The target was a YgjP-like metallopeptidase domain-containing protein from Actinomycetes, and the sequence used may be only one domain of it.

Target sequence: MRRMLDRLAAKEQRRRPSDEGLLERANELSARYLDNRARPVSVRWVENQHHRWGSCTPDHGTIRISTRLRGMPAWVVDYVIMHELVHLLVPSHGPRFWALVENYPRAERARGFLEGFSMASNGAAEDSGAPEEW

Starting binder, a 92-residue minibinder: MSLEEKIEKFKEELIEELKKYSDVEILASESEGNAFAIFLRKGSKDLFLDVDVYEEKNNKLKLEAYLLSNGKILKIKGPYKPEKLVKEVLKQ

Co-folded model of the target and the binder:
Amino acid sequence: MRRMLDRLAAKEQRRRPSDEGLLERANELSARYLDNRARPVSVRWVENQHHRWGSCTPDHGTIRISTRLRGMPAWVVDYVIMHELVHLLVPSHGPRFWALVENYPRAERARGFLEGFSMASNGAAEDSGAPEEW
Amino acid sequence: MSLEEKIEKFKEELIEELKKYSDVEILASESEGNAFAIFLRKGSKDLFLDVDVYEEKNNKLKLEAYLLSNGKILKIKGPYKPEKLVKEVLKQ
């Protein structure tokens, strides 16, 4: 029984990008750039998140990452994860929030990529891009 | 020549090649470190080209380029000369 369960778990991870992979990456980013202060309970892919690349429910420690980021460079996805990790530490988008996000060296680069994606999106601009409140 | 200077030269050559097409308009371009981006219009279609450039062994340049259009992403792998990259970009 246990050996079969272990094989199934390994197979599942190999077949798709997983929420477990996102959580592992989020923990790596927190350790590297946030002194391990942001410790999410979960990080998962979600669909139909029309006006934001990610979201965070700080009281529950849960982070959601839009599946629209699939196909984008890993350093763009990392930026969105960083943005949501900082919400666990600072709830508002003030100077303290952005100072922590900028600990990620490619933050400005990633923001430019997401802006370019939004600008190039045809007829779907309200369904893509970085939301103003994000 | 520094990597940054090589990248800027490549970007300038790419823009010059793009401007040879009468239905192409360069709307914006930016450089940052080892990267550059070009926002352009071909006919009625808006295209965003985002390029990272790396120096490999033997002084060859490696490109990681993404072409973004109509909510879709195309990864373009190099190396390419400017003329070839433009053809790939405008083929979309």

The site lay along a helical stretch of the target from E108 to S121, together with nearby R106, W75 and the loop from R70 to P73. All structures and outcomes here were computed by a model, and none was tested experimentally.

The starting binder was the initial running best. The model could not place it reliably on the target, so its residues had no contacts that could be trusted.

The first mutant swapped Y to L at position 66, on the binder's fourth strand, trading an aromatic ring for a branched chain. It underperformed in silico, and its placement remained uncertain.

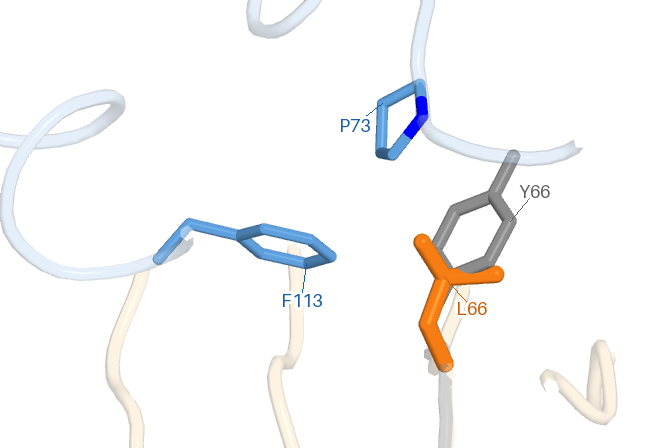
Y to L at position 66 near target P73 and F113, with the old side chain gray, the new one orange and target residues blue. In every panel, a dashed line is a polar contact in that particular model; the discussion ignores those that don't recur across predictions.

Next came S to A at position 69, which removed a hydroxyl from the same strand. Predicted affinity fell, with no dependable contacts to explain why.

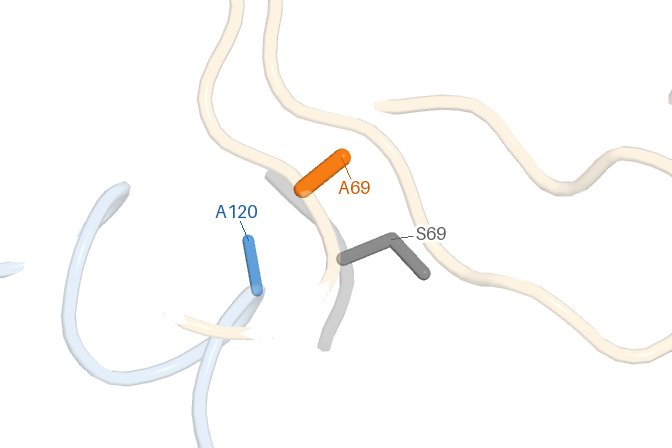
S to A at position 69, with target A120.

On the third strand, D to Y at position 52 replaced a small acid with a large neutral ring. The swap was computed to be unfavorable, and the binder still had no settled position.

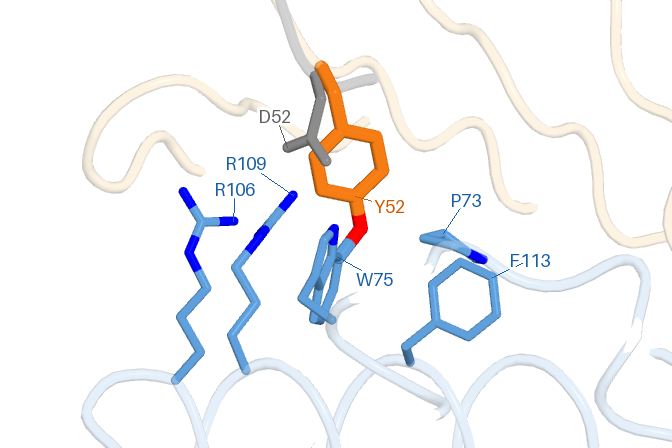
D to Y at position 52, with target W75, R106 and R109.

I to F at position 73 enlarged a hydrophobic side chain on the fifth strand. This mutant underperformed in silico and was not reliably docked either.

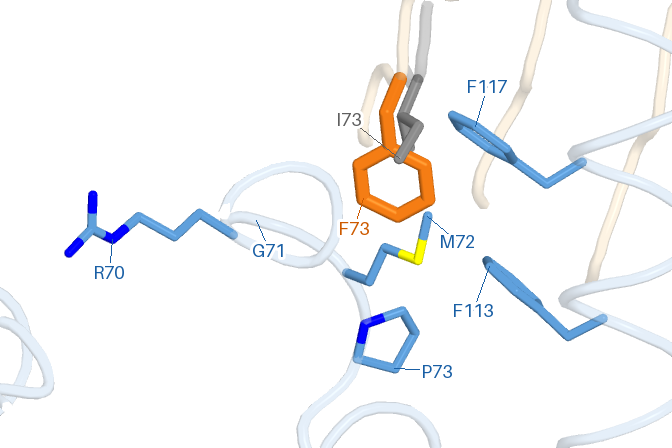
I to F at position 73, with target R70 to P73, F113 and F117.

In the loop after the fourth strand, N to L at position 70 exchanged a polar side chain for a greasy one of similar size. Predicted affinity was essentially unchanged, and the pose stayed unresolved.

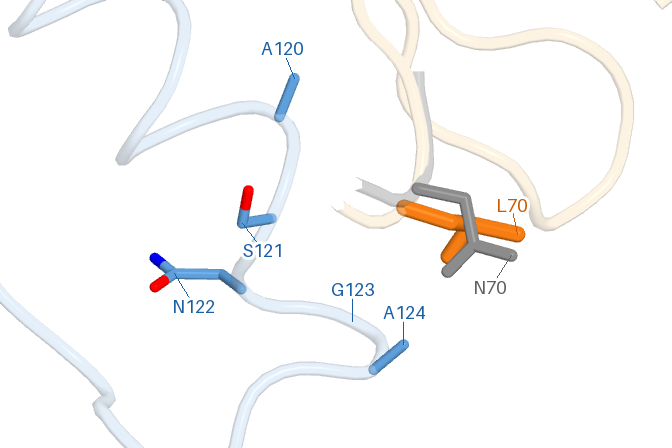
N to L at position 70, with target A120 to A124.

A to L at position 35 added bulk to the second strand. The computed effect was unfavorable, again without a trustworthy complex to interpret.

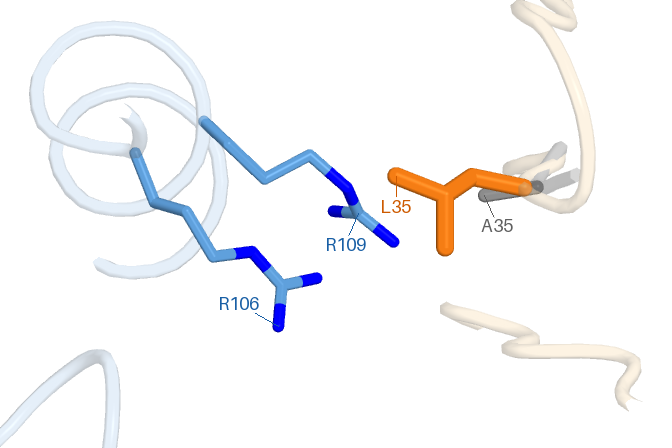
A to L at position 35, with target R106 and R109.

F to A at position 48 stripped a ring from the third strand. Predicted affinity fell, and the placement was still doubtful. The starting binder remained the running best.

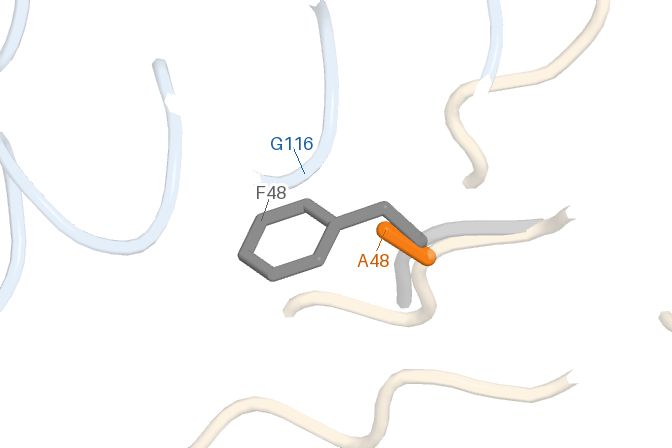
F to A at position 48, with target G116.

The next mutant combined K to R at position 45, on the third strand, with N to G at position 70. Neither old residue had an established contact. The pair outperformed the starting binder in silico and became the running best. The model now placed the binder with confidence: its G70 made a backbone-to-backbone hydrogen bond with target A120, while its R45 had no consistent partner. Glycine can adopt backbone angles that are difficult for other residues, leucine included, so it may have let the loop turn toward the target. This mutant alone could not separate the two swaps.

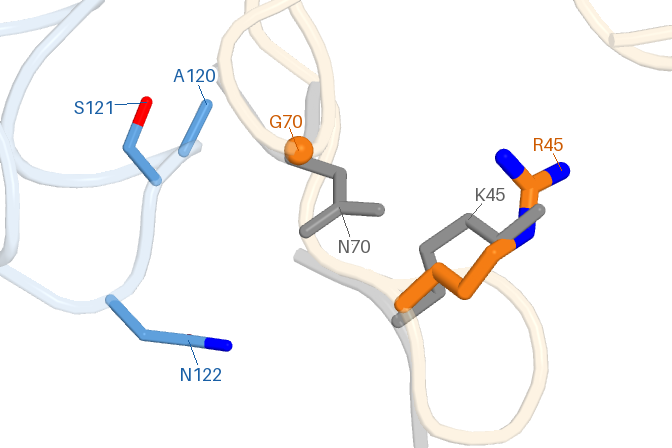
N to G at position 70, from the mutant also carrying K to R at position 45, with target A120, S121 and N122.

L to V at position 47 was then paired with F to L at position 48. Binder L47 had only grazed target A120, whereas F48 had rested against target G116. Predicted affinity fell sharply, and the pose became unreliable. A glycine leaves a shallow patch on a helix that a flat ring can cover, and leucine may have covered it poorly. The valine could also have been responsible.

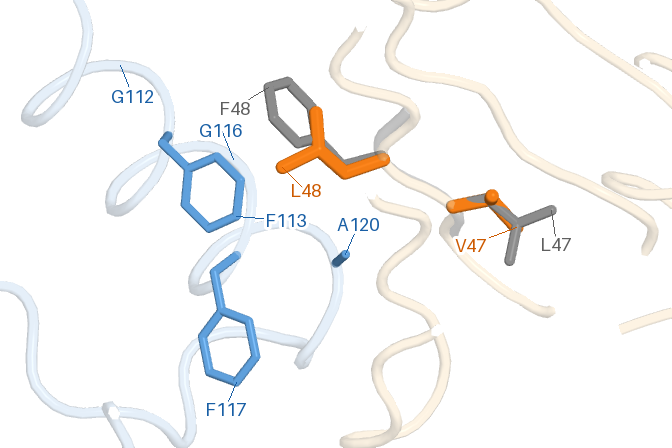
L to V at position 47 and F to L at position 48, with target F113, G116 and A120.

Another mutant joined F to D at position 48 with Y to I at position 66. The two binder rings had lain against the target, F48 on G116 and Y66 on P73 and F113. The combination was computed to be strongly unfavorable, and the model could no longer settle on a complex. Putting a charge on a nonpolar patch and removing a ring from beside proline and phenylalanine were both plausible causes.

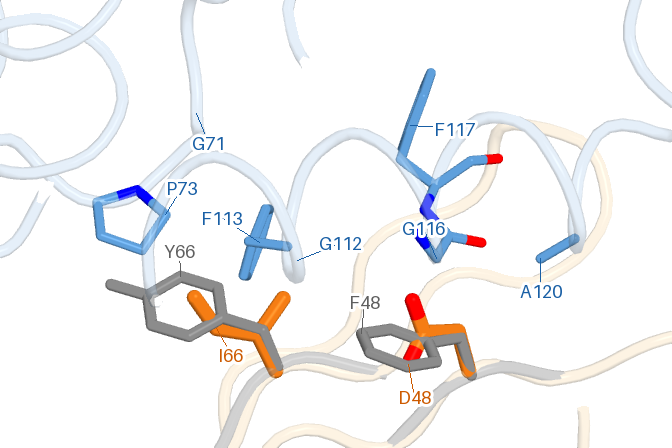
F to D at position 48 and Y to I at position 66, with target P73, F113 and G116.

D to E at position 46 came with E to A at position 64. Binder D46, on the third strand, had brushed target M119, A120 and N122, and E64, on the fourth, had no lasting contact. This mutant underperformed badly in silico and lost its defined placement. Such light contacts did not explain so large a drop.

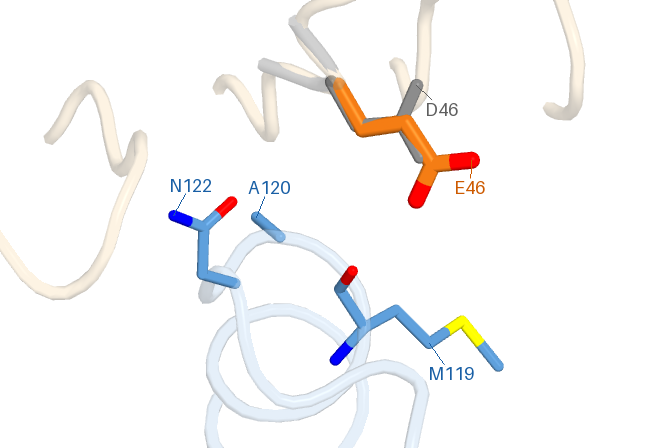
D to E at position 46, with target M119, A120 and N122.

D to A at position 52 was tried with Y to F at position 66. Binder D52 had formed salt bridges with target R106 and R109, and Y66 had leaned on P73 and F113. Predicted affinity dropped steeply, leaving no reliable pose. Alanine cannot pair with arginine, which made the lost charge a likely cause, though the missing tyrosine hydroxyl may also have mattered.

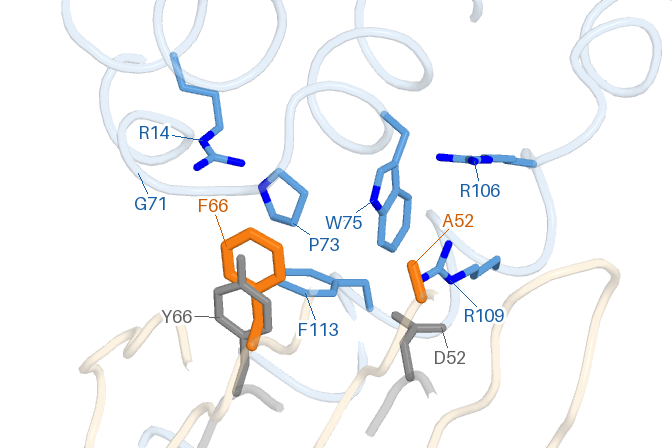
D to A at position 52 and Y to F at position 66, with target P73, R106, R109 and F113.

V to I at position 51 added one carbon to a third-strand residue that had only skimmed target R109. The swap was computed to be unfavorable, and the docking became uncertain. Neighboring side chains on a strand point opposite ways, so this one probably faced the binder's core, where extra bulk could have disturbed the sheet.

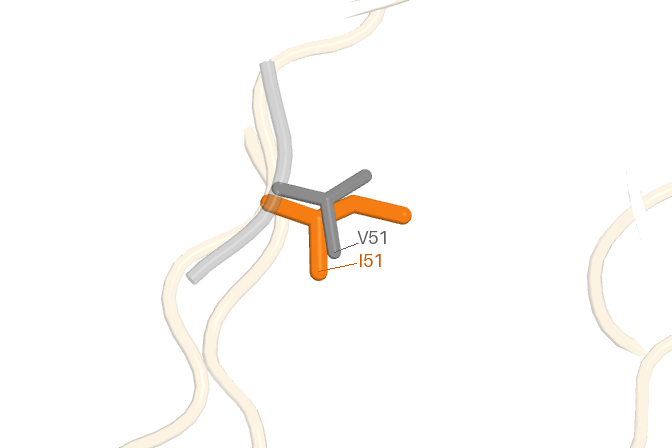
V to I at position 51, with no target residue close enough to be drawn.

L to A at position 68 shortened a fourth-strand side chain that had pressed against target F113 and F117. This mutant outperformed the running best by a wide margin in silico and replaced it. Binder A68 kept the contact with F117, while binder F48 and I73 both gained contact with F113. The leucine had probably acted as a spacer, holding its neighbors away from that ring. A residue can touch the target and still be too large for the best overall fit.

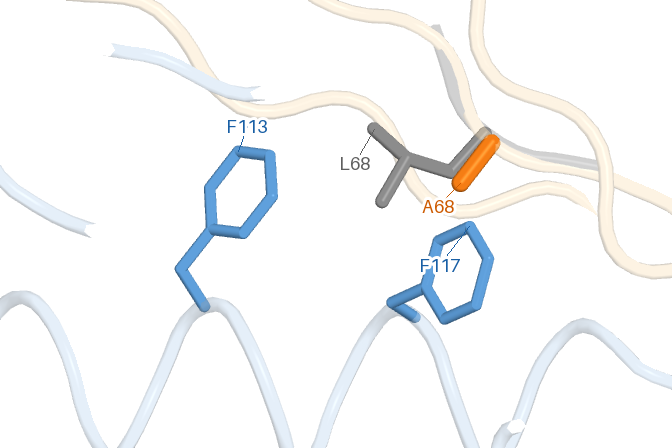
L to A at position 68, with target F113 and F117.

D to E at position 52 lengthened the acid that had paired with target R106 and R109. Predicted affinity rose, and the swap was carried forward. Binder E52 bridged the same two arginines, so its extra methylene may simply have let it reach them with less strain. A preference for negative charge here also fitted the earlier losses with tyrosine and alanine.

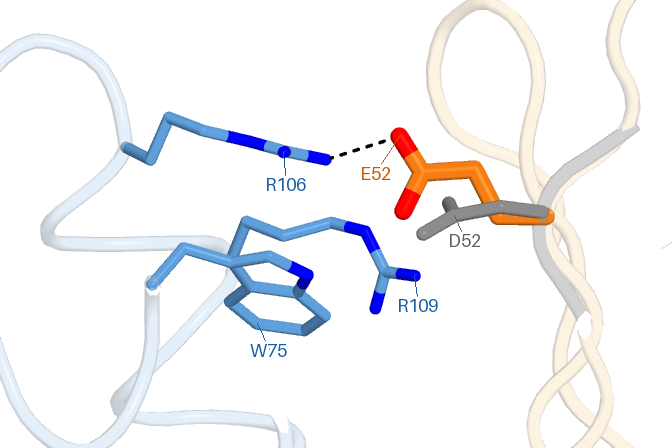
D to E at position 52, with target W75, R106 and R109.

L to M at position 90 altered a residue on the binder's second helix that had no persistent target contact. The computed effect was neutral, and the swap was not kept. Methionine also stayed clear of the target, consistent with a conservative change outside the interface.

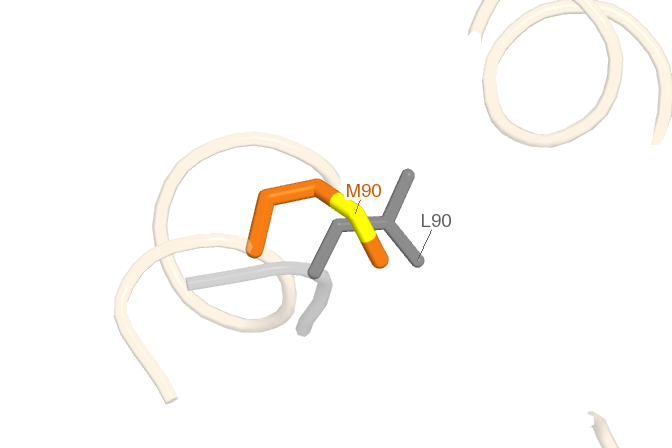
L to M at position 90, with no target residue close enough to be drawn.

R to K at position 45 restored the original residue where arginine had found no regular partner. Predicted affinity held about level, so the running best kept R45. Lysine found no partner either, which suggested that G70 had supplied the gain when the two swaps arrived together.

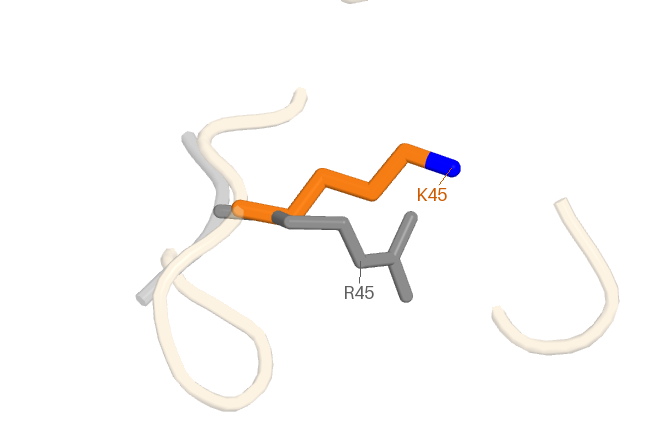
R to K at position 45, with no target residue close enough to be drawn.

The best design overall carried K to R at position 45, D to E at position 52, L to A at position 68 and N to G at position 70. It far outperformed the starting binder in silico, with a confidently modelled interface.

Final binder: MSLEEKIEKFKEELIEELKKYSDVEILASESEGNAFAIFLRKGSRDLFLDVEVYEEKNNKLKLEAYLASGGKILKIKGPYKPEKLVKEVLKQ

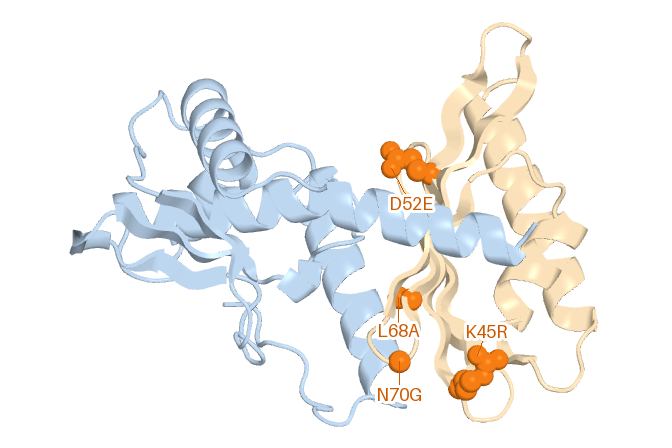
The final complex, with the target pale blue, the binder pale orange and side chains that differ from the start as orange spheres.

For this target, the predictions favored a binder sheet with a closely fitted hydrophobic patch around target F113 and F117. Binder F48 covered target F113 and G116, Y66 met P73 and F113, and I73 spanned G71, M72, F113 and F117. A small residue at binder position 68 appeared to give them room. Binder F39, which was never varied, extended the patch to target M119 and A120.

At one edge, the predictions favored acids facing the target's arginines, with binder D50 paired to R109 and E52 reaching both R106 and R109. At the other, they favored glycine at binder position 70, whose backbone bonded to target A120. Positions 45 and 90 tolerated the conservative swaps tried.

The computed results argued against extra bulk at binder positions 51 and 68, against losing the acid at 52, and against removing the rings at 48 and 66, although much of the evidence for those last two points came from paired swaps or uncertain poses. Binder E32 still sat near the like-charged target E108, a possible repulsion that no mutant tested.